# Variants of a minibinder against an LXG domain-containing protein

Target, an LXG domain-containing protein: MAKGTLADLVETLNAEKAAANQTAFQDINDDAQVLLEYAQGMTDYLSRINDNQHAINRDLVKSDYLGGEISKSEVAITMLDKYLNKAVVLLEKAQR

Starting binder: SLEELFKKAKEVIEKLKKPKKEILEFYKEAKKKGKVDIEAYNEAVKEYVELVKEANEILKEILQ

Modelled complex:
Amino acid sequence: MAKGTLADLVETLNAEKAAANQTAFQDINDDAQVLLEYAQGMTDYLSRINDNQHAINRDLVKSDYLGGEISKSEVAITMLDKYLNKAVVLLEKAQR
Amino acid sequence: SLEELFKKAKEVIEKLKKPKKEILEFYKEAKKKGKVDIEAYNEAVKEYVELVKEANEILKEILQ
Repeated sequence: MAKGTLADLVETLNAEKAAANQTAFQDINDDAQVLLEYAQGMTDYLSRINDNQHAINRDLVKSDYLGGEISKSEVAITMLDKYLNKAVVLLEKAQR
Repeated sequence: SLEELFKKAKEVIEKLKKPKKEILEFYKEAKKKGKVDIEAYNEAVKEYVELVKEANEILKEILQ
């Protein structure tokens, strides 16, 4: 049995709402992908700092050089923490 | 399942707290002890990086 004209209009509005929800879900996934790419880049940066520390380590106790390198690591770790936690939140929000 | 993947990712992210704390407090600990344990610092950085990579891979799997 076909629905009346009002019921057809309601189905159309529901379909438009469902399509908008799907677009919002895809936008959230895209944002999460960007955050994960940032996390990978910051991880690579932190690994390079770690690999190059042999020259820095010779003067760790005697200079402000340690402060500089630890500060770079702190920025990287802070951003990674933010990126990963935000990505989890976005992906949980997109989960249905 | 997606629920299991989220649980794994959160468990890995929770594991990050220990090496993160060691890295962020390294300078303060070195001044307090009067010496630097650079091997412990490098190990904490390696652990942090490996855990971040593991978490990132799980989250990428969720996106697929």

All structures and binding outcomes described here are computed predictions rather than measurements.

## 1. Phe26Tyr and Leu59Arg

With the starting binder as the template, the best design so far, what do Phe26Tyr and Leu59Arg do?

Result: The variant scores below the template and is set aside. In the template, Phe26 in helix 1 touches target Leu66 and Ile70, and Leu59 in helix 2 meets target Leu36, Val88 and Leu91. A charge probably suits that nonpolar patch poorly, but the variant cannot be placed reliably, and neither substitution is isolated.

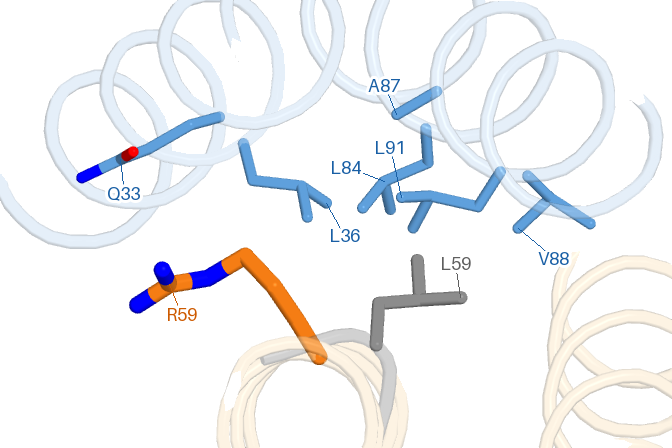
Leu59Arg, with the old side chain in gray, the new in orange, and target residues including Leu36, Val88 and Leu91 in blue. Here and below, any dashes link polar atoms that lie close in one sampled model; a bond that most other predictions lack is treated as absent in the text.

## 2. Lys20Tyr and Leu63Val

How does the binder fare with Lys20Tyr in helix 1 and Leu63Val at the end of helix 2?

Result: A predicted loss, with no dependable pose. The template's Lys20 forms a salt bridge with target Asp81, while its Leu63 reaches target Asn29, Gln33 and Leu91. Tyrosine lacks the charge and valine is shorter, so either could be responsible.

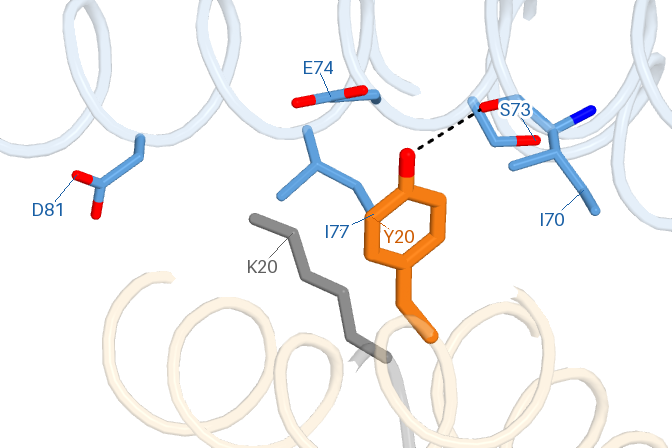
Lys20Tyr near target Glu74, Ile77 and Asp81.

## 3. Leu63Met

What about Leu63Met on its own?

Result: A large predicted gain, and this variant becomes the template. Methionine keeps the contact with target Leu91 and trades target Asn29 and Gln33 for Gln22 and Phe25. Its long, flexible side chain may fit this end of the site more easily. The whole binder also shifts, bringing its Leu2 against target Gln95, so the benefit need not be local.

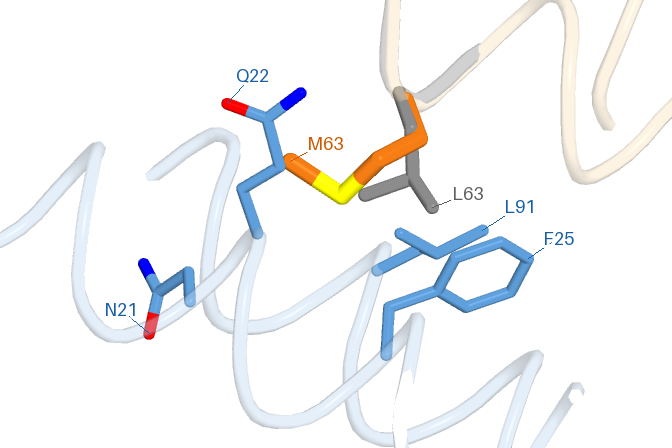
Leu63Met with target Gln22, Phe25 and Leu91, the old binder overlaid on the new pose.

## 4. Phe26Asn

What follows when Phe26Asn replaces a ring in helix 1 with a small amide?

Result: It scores below the template. Phenylalanine rests against target Ile70, whereas asparagine finds no lasting partner and the binder moves. Losing nonpolar surface here is a plausible cause.

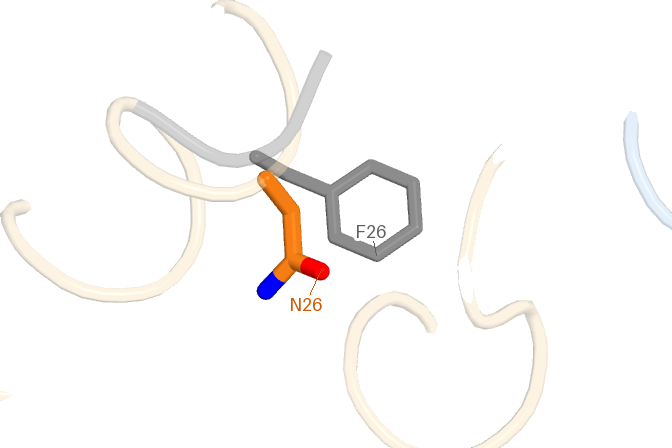
Phe26Asn, the old binder overlaid on the new pose, with no target residue near enough to draw.

## 5. Val52Gly

How does Val52Gly, midway along helix 2, compare?

Result: The prediction is a loss. Valine nestles against target Leu36 and Leu84, which glycine only grazes, and binder Asn56 loses a hydrogen bond to target Tyr83. With the rest of the binder unchanged, removing this side chain probably leaves a gap.

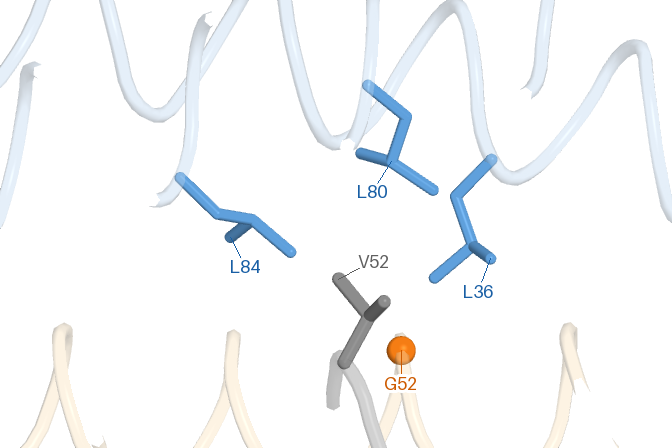
Val52Gly beside target Leu36, Leu80 and Leu84.

## 6. Tyr48Ala and Val52Gly

And if Val52Gly comes with Tyr48Ala, one helical turn away?

Result: The pair scores above the template, and both are carried forward. Tyrosine lay against target Ile77 and Leu80 and hydrogen-bonded to the target backbone; alanine keeps only Ile77. The binder resettles, with its Gly52 skimming target Thr43 and Leu80 and its Leu16 reaching target Ile77 and Leu80.

Since Val52Gly alone is a loss, Tyr48Ala makes the difference in this combination. Removing the bulky ring may let the helices sit differently, though alanine is untested without the glycine.

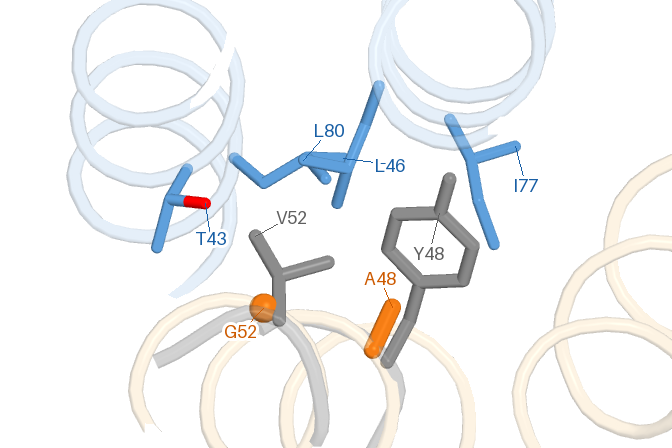
Tyr48Ala and Val52Gly with target Thr43, Leu46, Ile77 and Leu80, the old binder overlaid on the new pose.

## 7. Ala30Gly and Ala55Lys

What happens when Ala30Gly and Ala55Lys replace an alanine in each helix?

Result: A large predicted loss, and no trustworthy pose. The template's Ala30 brushes target Gly67 and Ile70, and its Ala55 sits against target Leu84. Glycine may loosen helix 1, or lysine may force bulk and charge against that leucine.

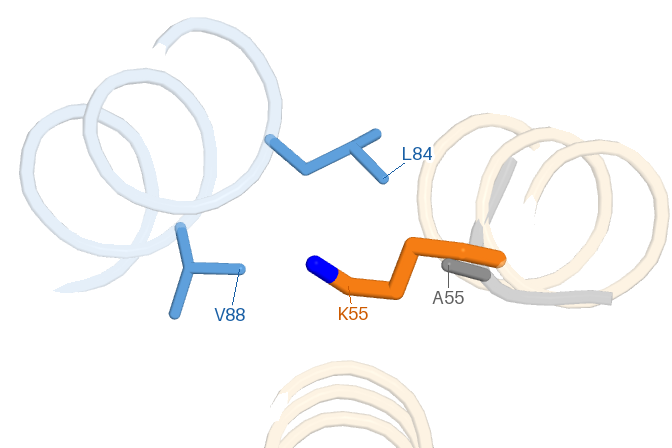
Ala55Lys facing target Leu84 and Val88.

## 8. Ile23Leu and Leu24Val

What comes of Ile23Leu and Leu24Val, neighbors in helix 1?

Result: The variant scores about level with the template, which stays. Binder position 23 still touches target Ser73, Glu74 and Ile77, and position 24 still meets target Glu74. Similar aliphatic side chains appear to do the same job.

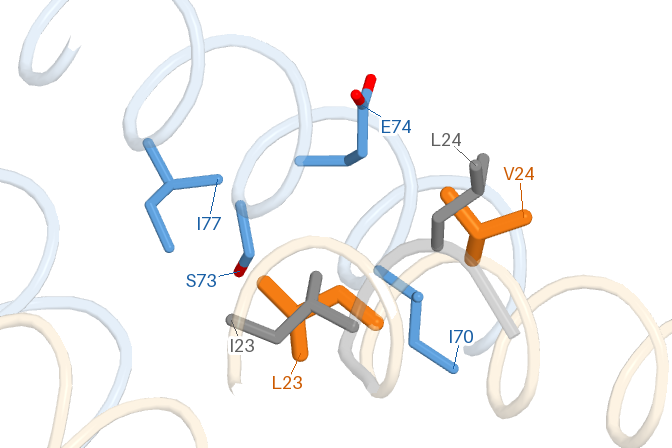
Ile23Leu and Leu24Val beside target Ser73, Glu74 and Ile77.

## 9. Lys33Thr and Asn56Ile

Where do Lys33Thr in helix 1 and Asn56Ile in helix 2 leave the design?

Result: Essentially unchanged, and neither is kept. Binder position 33 has no stable target contact either way. At position 56, hydrogen bonds to target Gln40 and the backbone of target Leu36 give way to packing against target Ala39 and Gln40, while binder Leu59 loses target Leu91. These changes may offset one another.

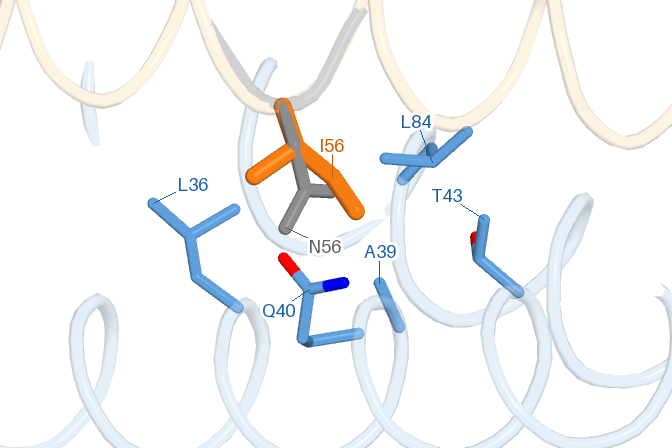
Asn56Ile near target Leu36, Ala39 and Gln40.

## 10. Ala30Leu and Ala55Leu

What if both alanines grow, through Ala30Leu and Ala55Leu?

Result: This variant falls far below the template. Binder Leu30 reaches target Leu66, and binder Leu55 stays on target Leu84. However, binder Ile13 loses that same leucine, and binder Asn56 loses its hydrogen bond to the target backbone. Crowding at position 55 would fit both this variant and variant 7, although neither isolates it.

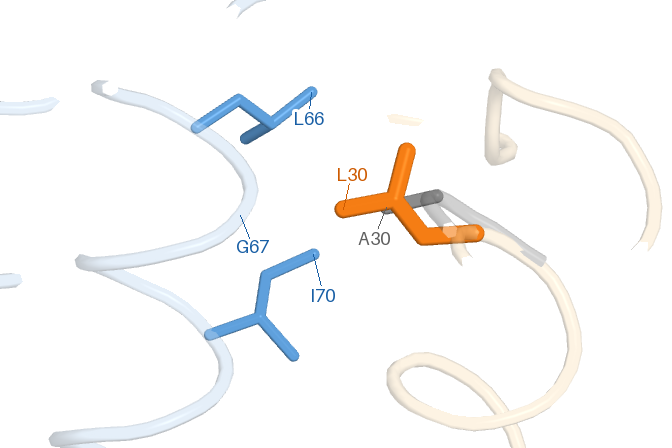
Ala30Leu with target Leu66, Gly67 and Ile70.

## 11. Phe26Val and Met63Ile

How do two branched side chains, from Phe26Val and Met63Ile, perform?

Result: They roughly match the template and are not adopted. In this pose, binder position 26 only skims target Ile70, with or without its ring. Binder Ile63 keeps target Gln33 and Leu91, exchanging Leu36 for Asn29 and Ala32. Methionine is apparently not the only nonpolar residue that serves here.

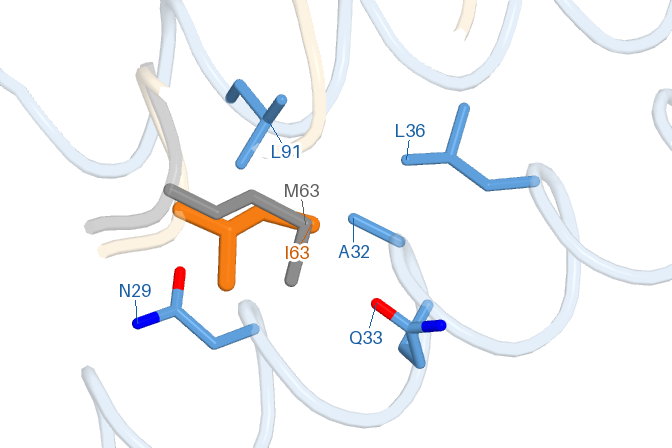
Met63Ile among target Asn29, Ala32, Gln33, Leu36 and Leu91.

## 12. Tyr41Leu and Lys46Arg

What is the effect of Tyr41Leu and Lys46Arg in helix 2?

Result: A predicted loss. Leucine retains target Gln53 and Ile70 but gives up tyrosine's packing and hydrogen bond with target Ser73. Arginine, like the lysine before it, makes only glancing contact around target Asn50. The missing tyrosine is therefore the likelier cause, though the two are tested together.

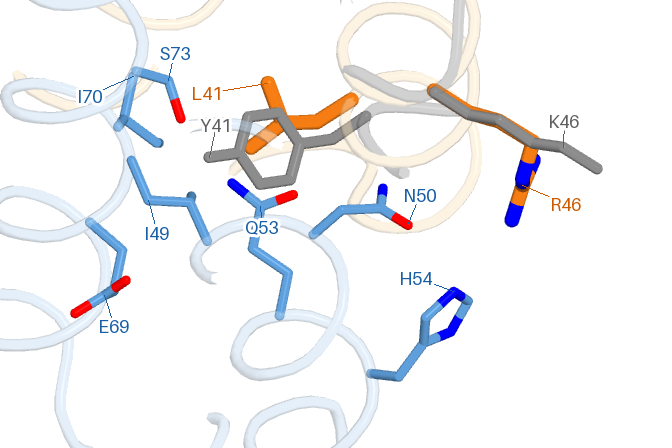
Tyr41Leu and Lys46Arg with target Asn50, Gln53, Ile70 and Ser73.

## 13. Leu2Lys and Tyr27Asp

How does helix 1 respond to two new charges, Leu2Lys and Tyr27Asp?

Result: There is no clear change, so the template stands. Lysine makes lighter contact with target Gln95 than leucine does. Aspartate loses target Gly67, keeps Ile70 and Ser71, and adds a hydrogen bond to that serine. Repulsion from nearby target Glu74 may cancel any benefit.

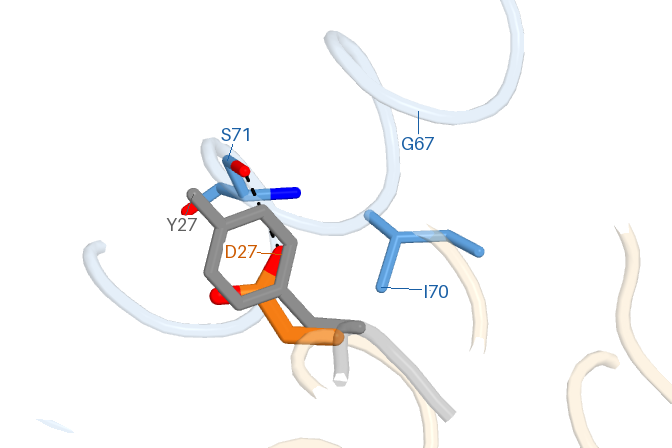
Tyr27Asp beside target Gly67, Ile70 and Ser71.

## 14. Leu2Lys

What does Leu2Lys do alone?

Result: It scores about even with the template and is not retained. Contact with target Gln95 again fades, suggesting that packing at this tip of the binder contributes little.

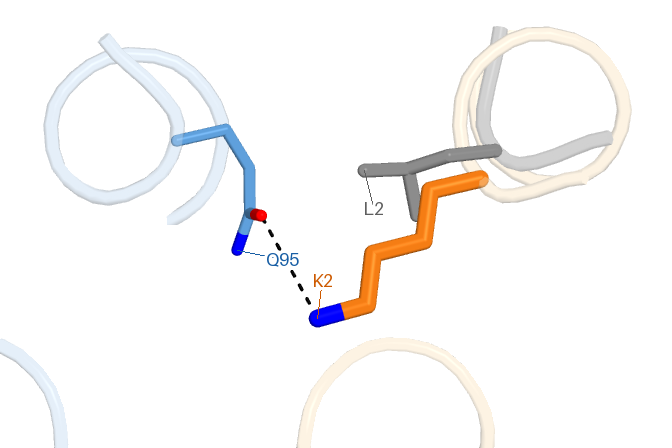
Leu2Lys near target Gln95.

## 15. Ala30Leu and Asn56Ile

What happens when Ala30Leu is paired with Asn56Ile?

Result: A predicted gain, and both enter the template. Leucine reaches target Leu66, where alanine merely brushed target Gly67 and Ile70. Isoleucine replaces asparagine's hydrogen bonds with packing against target Ala39 and Gln40. Added nonpolar contact plausibly helps, even as binder Lys20 loses its salt bridge to target Asp81.

Neither substitution is tested alone, so the credit belongs to the pair. The outcome also points to Ala55Leu as the likely problem in variant 10.

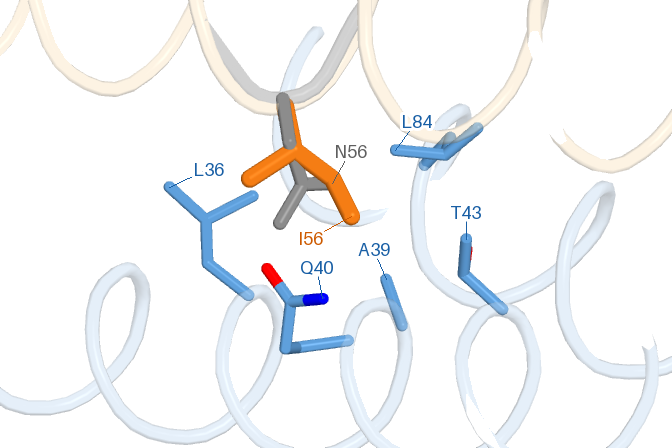
Asn56Ile with target Leu36, Ala39, Gln40 and Thr43.

## 16. Ile23Trp

How does a large aromatic side chain in helix 1, Ile23Trp, compare?

Result: It scores below the template. Tryptophan keeps isoleucine's partners and adds hydrogen bonds to target Ser73 and the backbone of target Ile70. Yet binder Leu24, Leu30 and Tyr41 lose their packing with target Glu74, Leu66 and Ser73, respectively. The ring seems to make its contacts at its neighbors' expense.

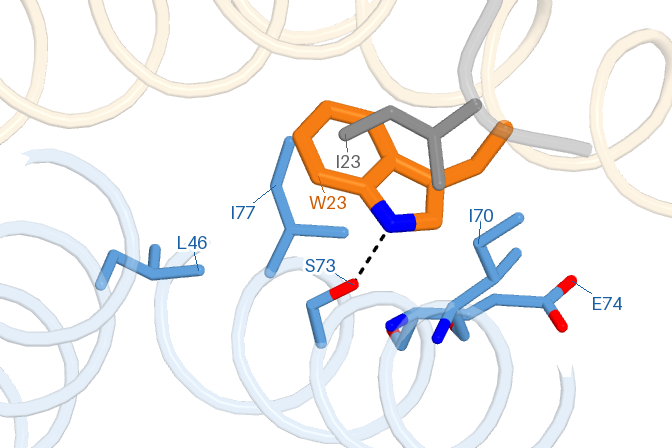
Ile23Trp among target Ile70, Ser73, Glu74 and Ile77.

## 17. Ile38Leu

What does Ile38Leu change at the start of helix 2?

Result: The outcome is nearly a tie, and isoleucine stays. Both side chains touch target Leu66. Leucine also reaches target Arg58, with no evident benefit.

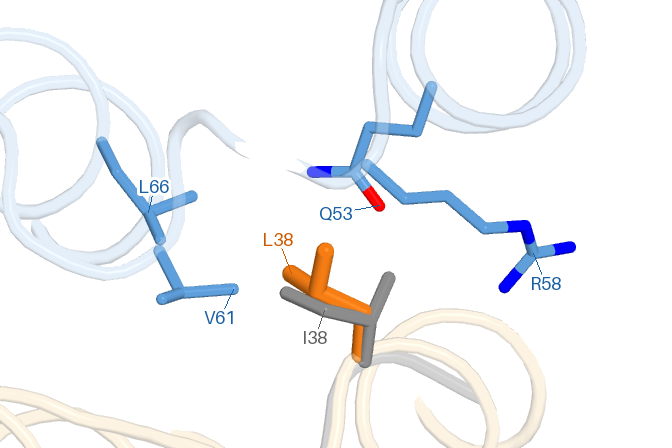
Ile38Leu near target Arg58, Val61 and Leu66.

## 18. Leu16Val

What if Leu16Val shortens a side chain in helix 1?

Result: It scores on a par with the template, which keeps its leucine. Valine holds on to target Asp81 and swaps target Leu80 for Ile77, while binder Lys20 regains its salt bridge. One nonpolar contact appears to stand in for another.

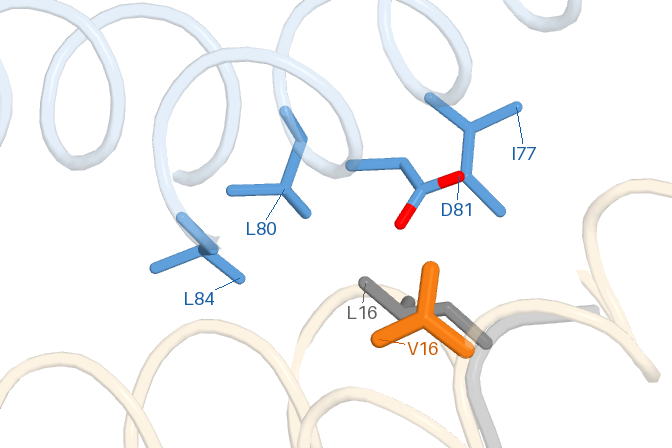
Leu16Val facing target Ile77, Leu80 and Asp81.

## 19. Leu16His and Pro19Met

How do Leu16His and Pro19Met, a turn apart in helix 1, fare?

Result: A predicted loss, so neither is kept. Histidine retains target Leu80 and Asp81 and adds Ile77, while methionine loses proline's faint touch on target Ile77. The contacts do not clearly explain the outcome. A polar ring may suit this patch poorly, or replacing proline may reshape the helix.

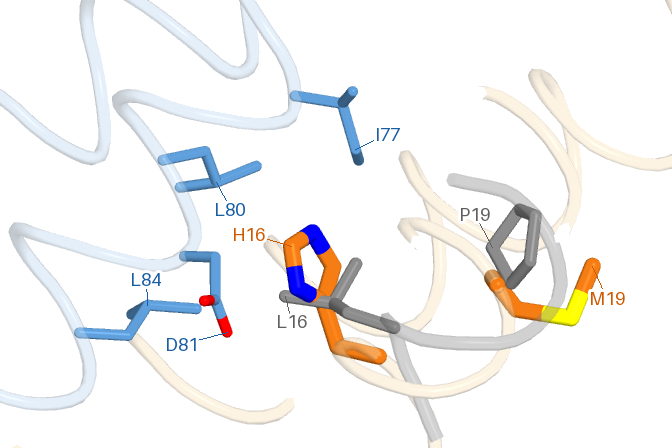
Leu16His and Pro19Met with target Ile77, Leu80, Asp81 and Leu84.

## What this target wants from a binder

The best design is variant 15, which scores far above the start and carries Ala30Leu, Tyr48Ala, Val52Gly, Asn56Ile and Leu63Met. Its interface is predicted with confidence.

Final binder: SLEELFKKAKEVIEKLKKPKKEILEFYKELKKKGKVDIEAYNEAVKEAVELGKEAIEILKEIMQ

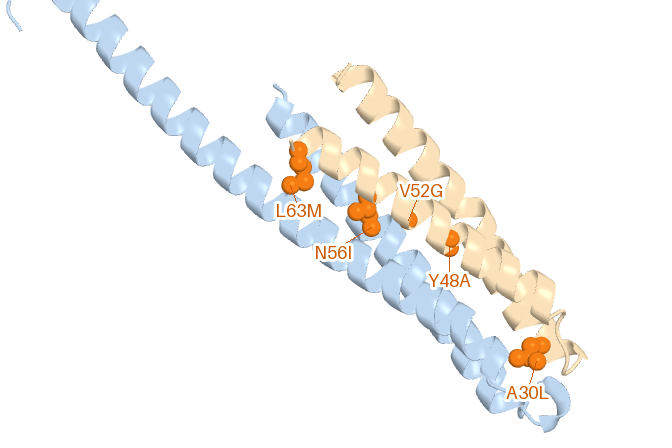
The final complex, with the target in pale blue, the binder in pale orange, and side chains that differ from the start as orange spheres.

The predictions favor a long, mostly nonpolar face laid along the target's helices. At one end, binder Phe6, Leu59, Ile62 and Met63 gather around target Leu91, beside a salt bridge from binder Lys10 to target Glu92. Methionine is favored over leucine at binder position 63, and isoleucine appears acceptable. At the other end, binder Leu30 and Ile38 cover target Leu66, while binder Tyr41 touches target Ile70 and hydrogen-bonds to target Ser73. Binder Leu30 is favored together with Ile56, which lies on target Ala39 and Gln40.

In the middle, along target Ile77, Leu80 and Leu84, the predictions favor modest size: aliphatic residues at binder positions 16 and 23, alanine at 48 and 55, and glycine at 52 only alongside Ala48. Binder positions 2 and 27 appear to tolerate charge.

The predictions disfavor tryptophan at binder position 23 and asparagine at 26. Paired substitutions also suggest, less directly, avoiding bulk at 55, charge at 59 and the loss of tyrosine at 41. Throughout, a side chain's own contacts seem to matter less than whether it lets the rest of the binder settle against the target.